# Shaping a minibinder against a hemerythrin-like protein

The starting design is a 67-residue minibinder that rests two helices against a hemerythrin-like domain-containing protein from Campylobacterales.

Target sequence: MLIEYDEIPQVAMDFMNEVHKEDVDLINAIFEHILAYDGSEKSAATIDNLYTQWIDHTVIHFQNEEIKMQEMHFPPYLAHKGEHDRALQEMRDLFTHWQQYRDIKVLKIYFIETLPAWLHNHISTMDTVTARFFATGQSACGG

Starting binder: HLSRKDYEELMRMFLREALQQVKTLPMDELERFYRFLRRQLEEQGGTDDINAAFQRLRRLYEERKAQ

Co-folded model of the target and the binder:
Amino acid sequence: MLIEYDEIPQVAMDFMNEVHKEDVDLINAIFEHILAYDGSEKSAATIDNLYTQWIDHTVIHFQNEEIKMQEMHFPPYLAHKGEHDRALQEMRDLFTHWQQYRDIKVLKIYFIETLPAWLHNHISTMDTVTARFFATGQSACGG
Amino acid sequence: HLSRKDYEELMRMFLREALQQVKTLPMDELERFYRFLRRQLEEQGGTDDINAAFQRLRRLYEERKAQ
Repeated sequence: MLIEYDEIPQVAMDFMNEVHKEDVDLINAIFEHILAYDGSEKSAATIDNLYTQWIDHTVIHFQNEEIKMQEMHFPPYLAHKGEHDRALQEMRDLFTHWQQYRDIKVLKIYFIETLPAWLHNHISTMDTVTARFFATGQSACGG
Repeated sequence: HLSRKDYEELMRMFLREALQQVKTLPMDELERFYRFLRRQLEEQGGTDDINAAFQRLRRLYEERKAQ
């Protein structure tokens, strides 16, 4: 297992913590099949399928956060969206390279050396401050 | 929650974005972003480079506000 749930920081919003667990599940599933990759088209197609699910999940996850940031007028919205856009482009470029060359070494290196560090950093910085803003906005009217 | 290193990294990212967008953001969004950054620095402080970037943002914000 590449990432344990307790290795990722918790943030102030439950819906974000749940989506982060779903990300971890997909990442771990892909990594398991990266390790099991045998060069066959069947093995490659399994990775294609899971990676596509991961991109689709990430697109929806980022869009939902971005909509909420806009609705609540989160001041550094463009900085957080910018990081989302960069990360998605990186995921898509890696997938294009994998689909074109079946380059299992590049995929494995990314999952081991880049992805866990990025995920932890993104959650501990951007998601932490964003979730705290969401939680404060939810209680702001005090009524 | 945020370590000092993580806070400083985040402030650099926010200030870079604010400076890139200072001329194009709608004024109400720019004002909210500026006030957010000012509040963070008042509460937690900055480094020499963070403070310099904020002062540059402040000058540009005030300049635009005066239009």

The binder's first helix runs from the target helix bearing Asn121, Thr125, Met126 and Val129 across to target Leu78 and Ala79. Its second helix covers a target loop containing His73, Pro75 and Pro76. Every structure and binding verdict here is computed, and none has been checked by experiment. Each round makes two swaps in the incumbent, the best binder so far.

## Along both binder helices

What happens if we change leucine 25 to phenylalanine and phenylalanine 33 to isoleucine? Computed binding goes down. In the incumbent, Leu25 reaches from a loop to target Leu78, and Phe33 lies against target Pro75 and Pro76. Aromatic rings pack well on prolines, so losing one may hurt, but the variant cannot be placed reliably enough to tell.

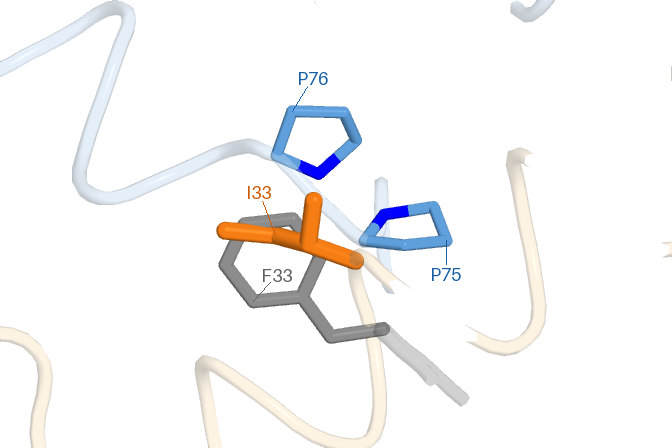
Phenylalanine 33 to isoleucine beside target Pro75 and Pro76, with the old side chain gray, the new one orange and target residues blue. Each close-up shows one of several predicted models, with close polar atoms joined by dashes; the text follows the consensus of the predictions, so the two can differ.

How about aspartate 6 to leucine with glutamate 17 to isoleucine? The predicted effect is negative. These first-helix acids touch the target, Asp6 at Thr125 and Glu17 at Leu78 and Ala79. Greasy replacements sound reasonable there, yet no trustworthy pose emerges to show what goes amiss.

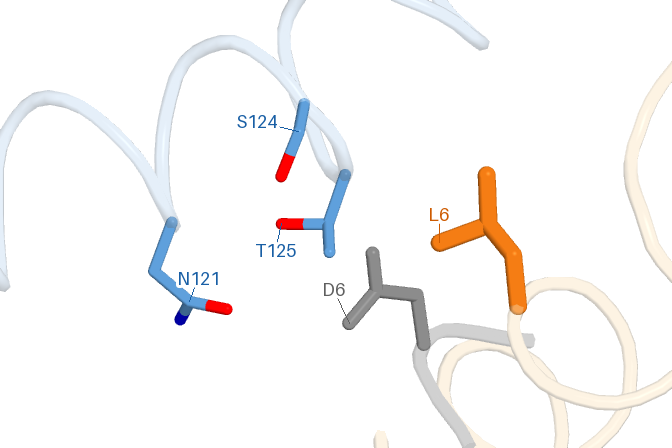
Aspartate 6 to leucine, with target Asn121, Ser124 and Thr125.

What does positive charge do, taking aspartate 6 to lysine and leucine 10 to lysine? It is predicted to impair binding. Leu10 normally nestles among target Thr125, Met126 and Val129, where burying a charge is probably costly. The variant's own placement is uncertain.

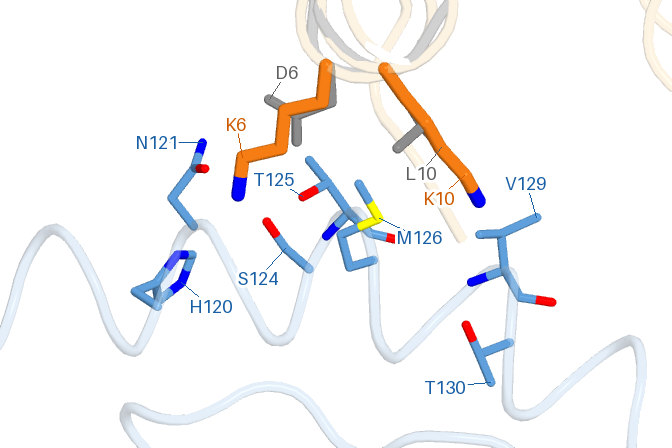
Leucine 10 to lysine and aspartate 6 to lysine, overlaid on the earlier pose near target Thr125, Met126 and Val129.

Where does glutamate 17 to glutamine with arginine 32 to phenylalanine take us? This variant is predicted to bind worse. Glutamine keeps the acid's shape without its charge, while a rigid ring replaces the flexible Arg32 that meets target His73 and Pro75. Without a dependable pose, the cause stays open.

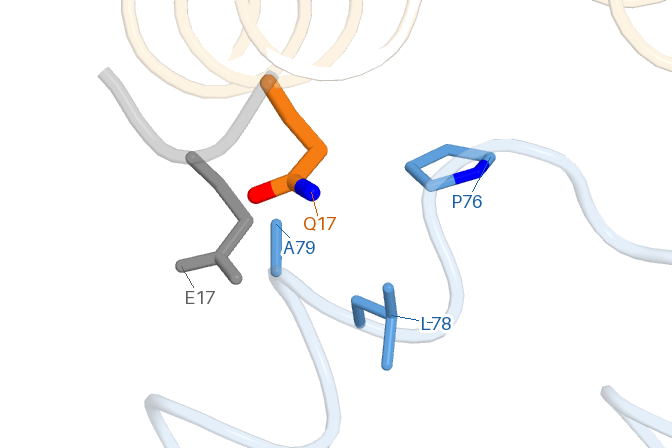
Glutamate 17 to glutamine, with target Pro76, Leu78 and Ala79.

And glutamate 17 to glycine with phenylalanine 33 to histidine? Computed binding falls, and the binder finds no clear seat. Glycine removes the side chain facing target Leu78 and Ala79 and may loosen the helix. Histidine offers the target prolines a smaller, more polar ring.

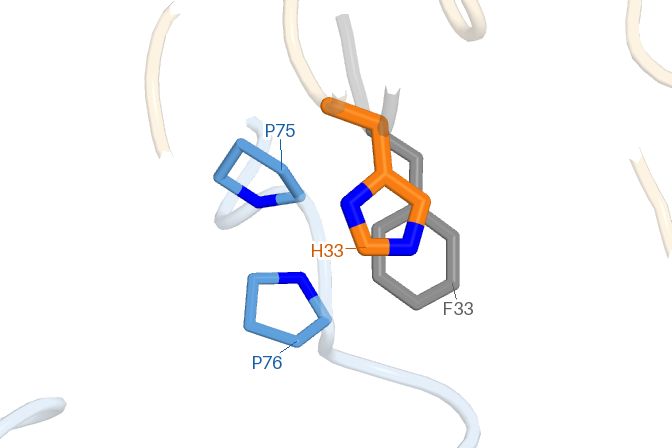
Phenylalanine 33 to histidine, with target Pro75 and Pro76.

What would you expect from aspartate 6 to histidine and methionine 13 to leucine? The swaps are predicted to impair binding. A ring replaces the small acid by target Thr125, and a branched chain replaces the pliable one on target Met126. Either might fit poorly, but the modelled arrangement is too doubtful to say.

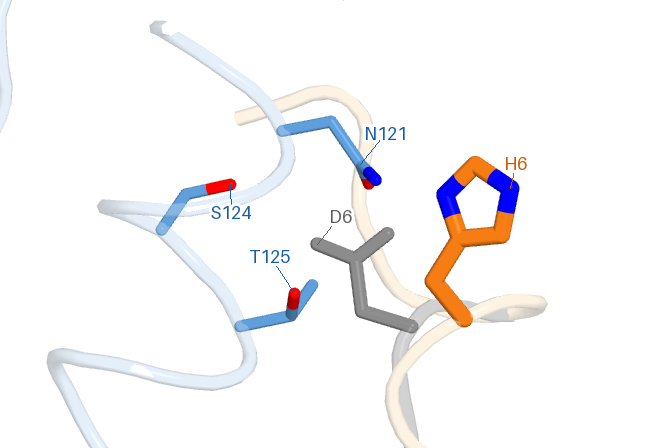
Aspartate 6 to histidine, with target Asn121, Ser124 and Thr125.

How does the binder take glutamate 9 to tryptophan and phenylalanine 36 to alanine? Its computed binding drops. The swaps remove the side chain that hydrogen-bonds to target Asn121 and a ring covering target Pro75 and Pro76. Either loss could explain why no convincing pose appears. The starting design remains the incumbent.

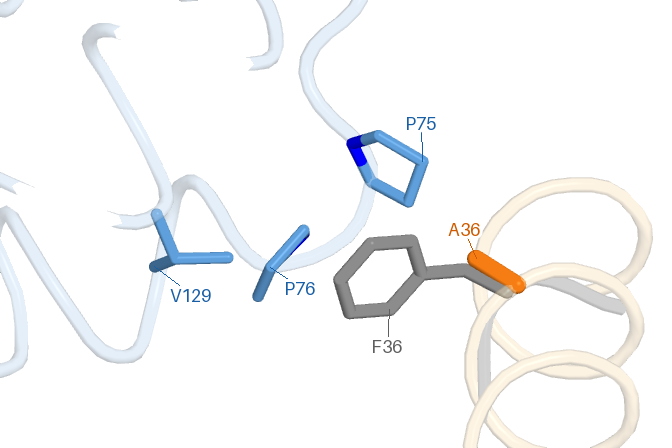
Phenylalanine 36 to alanine, overlaid on the earlier pose with target Pro75, Pro76 and Val129.

What about glutamate 9 to glutamine and glutamate 17 to valine? Computed binding goes up sharply, and both swaps carry forward. Gln9 keeps the hydrogen bond to target Asn121, Val17 still meets target Leu78 and Ala79, and binder Met13 now reaches target Glu83.

Valine plausibly suits that nonpolar patch, and shedding negative charge may help near Glu83. Yet the similar isoleucine lost earlier with a different partner, so we cannot credit valine alone.

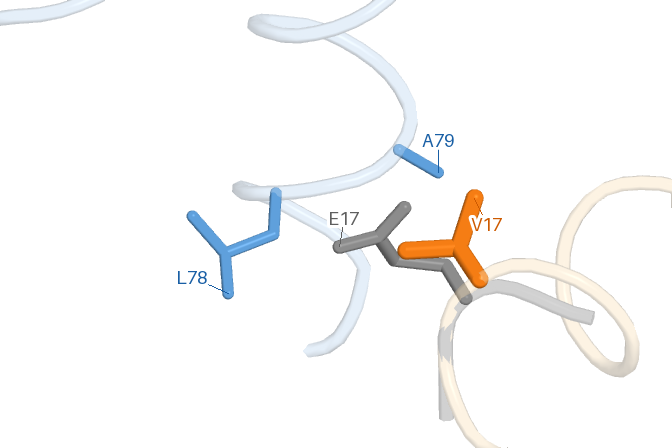
Glutamate 17 to valine, with target Leu78 and Ala79.

## Around the target's prolines and Ala79

What follows from leucine 2 to tyrosine and phenylalanine 33 to tyrosine? The design is predicted to bind worse. Near the binder's tip, Tyr2 keeps target Thr128 and adds Arg132, while Tyr33 stays on the prolines. Binder Asp6 even gains a hydrogen bond to target Ser124, and Phe14 touches target Val129. These added contacts do not explain the decline.

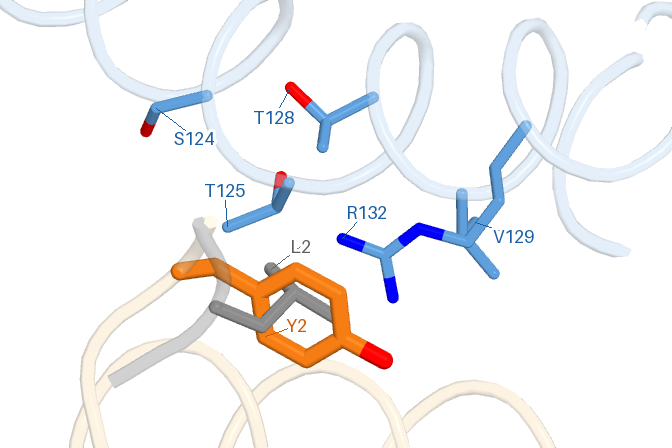
Leucine 2 to tyrosine, with target Thr128, Val129 and Arg132.

Does it matter if we change phenylalanine 14 to tyrosine and phenylalanine 36 to tyrosine? Yes, the predicted effect is positive, and this becomes the incumbent. Tyr14, on the first helix, retains target Pro76 and Ala79 but lets go of Met126. Tyr36 still covers the prolines, and binder Leu2 gains target Val129. The hydroxyls may suit partly exposed sites, though the contacts offer no clear reason.

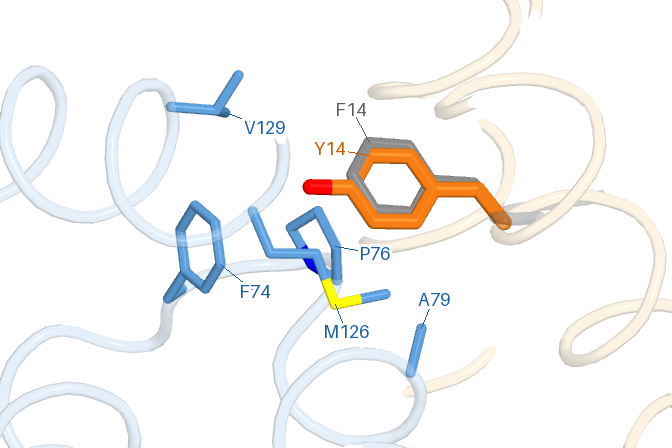
Phenylalanine 14 to tyrosine, with target Pro76, Ala79 and Met126.

What if we take valine 17 to phenylalanine and leucine 25 to alanine? This is predicted to improve binding, and both swaps stay. Phe17 leaves target Leu78 and spans Ala79, Gly82, Glu83 and Met126, perhaps using the room that glycine leaves on a helix surface. Ala25 still touches target Leu78.

Nearby, binder Gln21 gains a hydrogen bond to the backbone of target Leu78, Glu29 meets target Tyr77, and Tyr14 regains target Met126. Growing one side chain while trimming another may let the surfaces settle together.

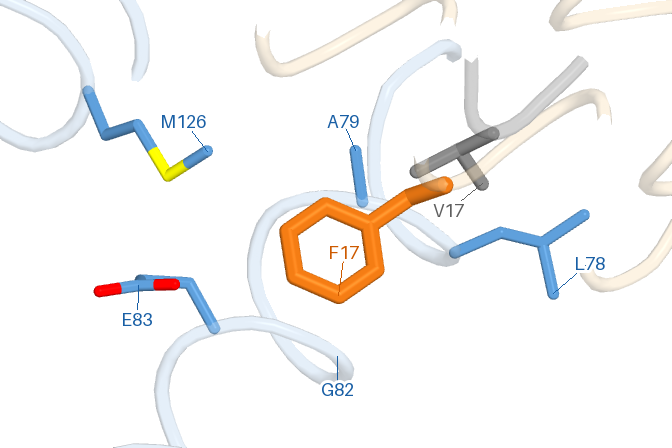
Valine 17 to phenylalanine, with target Leu78, Ala79, Gly82, Glu83 and Met126.

What comes of moving a hydroxyl, through tyrosine 14 to phenylalanine and phenylalanine 33 to tyrosine? Computed binding goes down steeply. Phe14 keeps the same neighbours, but Tyr33 holds only the prolines, giving up target Leu78 and Ala79. Binder Glu29 parts from target Tyr77 and Leu78, and Arg32 from target Pro75. Tyr33 has now featured in two losing rounds, suggesting that its hydroxyl fits poorly, although it is never tested alone.

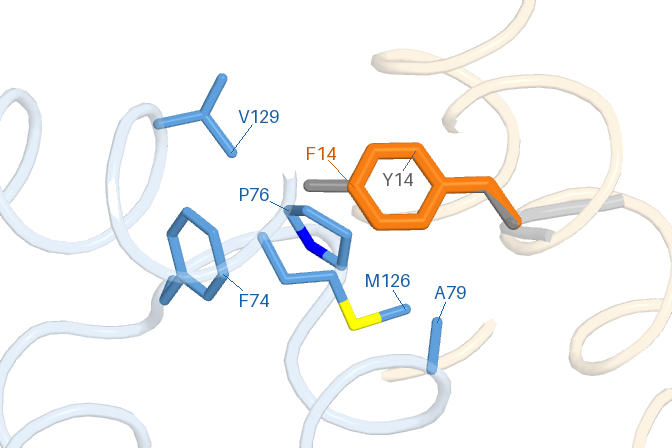
Tyrosine 14 to phenylalanine, with target Pro76, Ala79 and Met126.

## The flanks and the central patch

How do two serines fare, aspartate 6 to serine and glutamate 29 to serine? The variant is predicted to bind far worse. Ser6 leaves target Thr125 and only grazes Asn121, while binder Leu2 loses target Thr128. Ser29 abandons target Tyr77 and Leu78 to hydrogen-bond with the backbone of target Met72 and His73. The binder appears to have shifted, and the new bonds seem a poor trade for the lost packing.

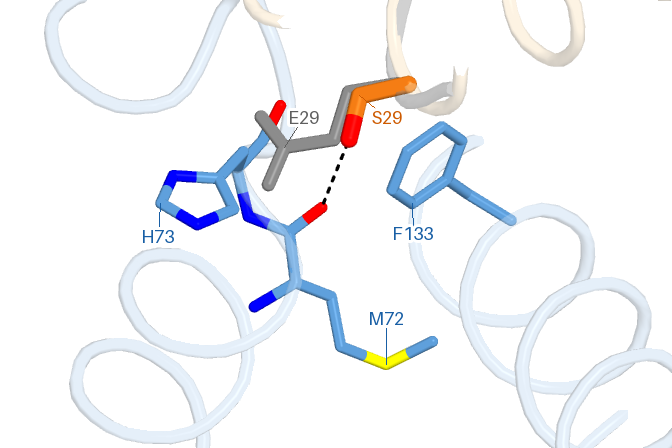
Glutamate 29 to serine, with the old binder overlaid on the new pose near target Met72, His73 and Phe133.

What of aspartate 6 to asparagine with leucine 10 to threonine? Computed binding is about unchanged, so the incumbent stays. Asn6, much like aspartate in shape, still rests on target Thr125. Thr10 merely brushes target Thr125, Met126 and Val129, so leucine's fuller packing there seems dispensable, at least in this pairing.

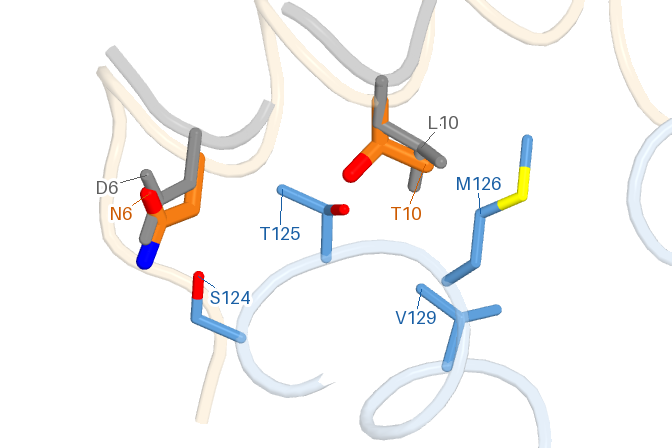
Leucine 10 to threonine and aspartate 6 to asparagine, with target Ser124, Thr125, Met126 and Val129.

Which way do leucine 2 to asparagine and phenylalanine 17 to threonine move things? The predicted effect is negative. Asn2 makes no lasting contact where leucine met target Thr128 and Val129. Thr17 reaches only target Leu78 and Ala79, and binder Gln21 loses both its packing and its hydrogen bond at Leu78. Reduced nonpolar coverage at either site could be responsible.

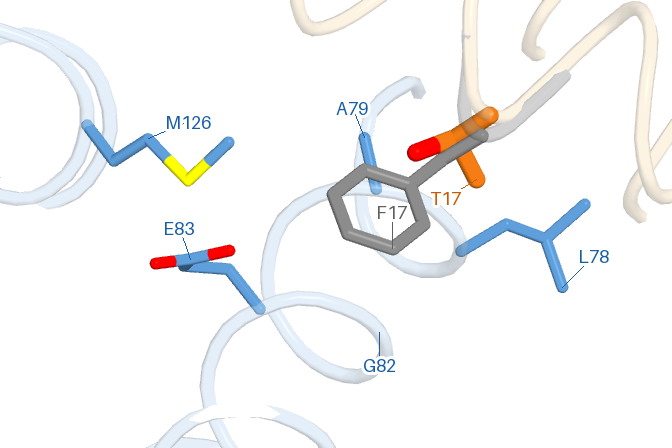
Phenylalanine 17 to threonine, with target Leu78, Ala79, Gly82, Glu83 and Met126.

What happens with arginine 32 to alanine and tyrosine 36 to arginine? The pair is predicted to impair binding severely, leaving no credible pose. Alanine probably cannot reach target His73 and Pro75 as Arg32 does, and a flexible, charged chain seems a poor substitute for the ring on the prolines.

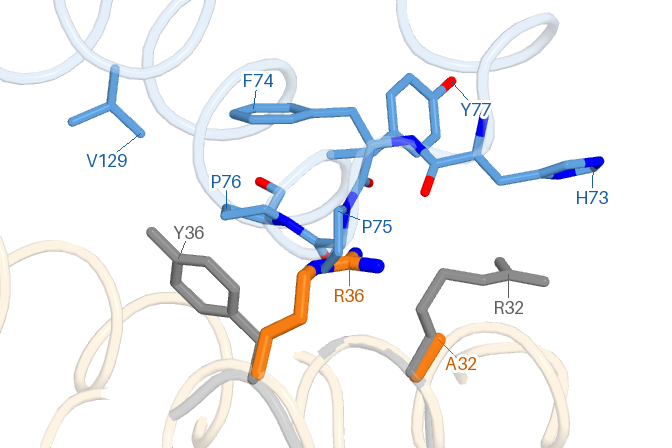
Tyrosine 36 to arginine and arginine 32 to alanine, overlaid on the earlier pose with target His73, Pro75 and Pro76.

## The whole interface

The best design carries Gln9, Tyr14, Phe17, Ala25 and Tyr36, and is predicted to bind far better than the start.

Final binder: HLSRKDYEQLMRMYLRFALQQVKTAPMDELERFYRYLRRQLEEQGGTDDINAAFQRLRRLYEERKAQ

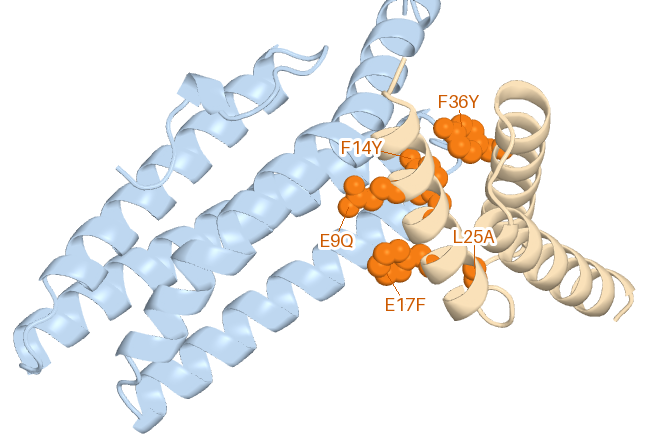
The final complex, with the target pale blue, the binder pale orange and side chains that differ from the start as orange spheres.

So what does this target want? Because the swaps come in pairs, each preference is an inference. The predictions favor an aromatic centre on the binder: Phe33 and Tyr36 over target Pro75 and Pro76, Tyr14 against target Pro76, Ala79 and Met126, and Phe17 extending across target Gly82.

Around it, they favor a small Ala25 beside target Leu78, Gln21 bonding to that residue's backbone, and a neutral Gln9 bonding to target Asn121. On the flanks, they keep the binder's Leu2, its long Glu29 and Arg32, and aspartate or asparagine at position 6, while position 10 tolerates threonine as well as leucine.

They disfavor variants with lysine at binder position 10, glycine or a polar side chain at 17, serines at 6 and 29, isoleucine, histidine or tyrosine at 33, or no ring at 36.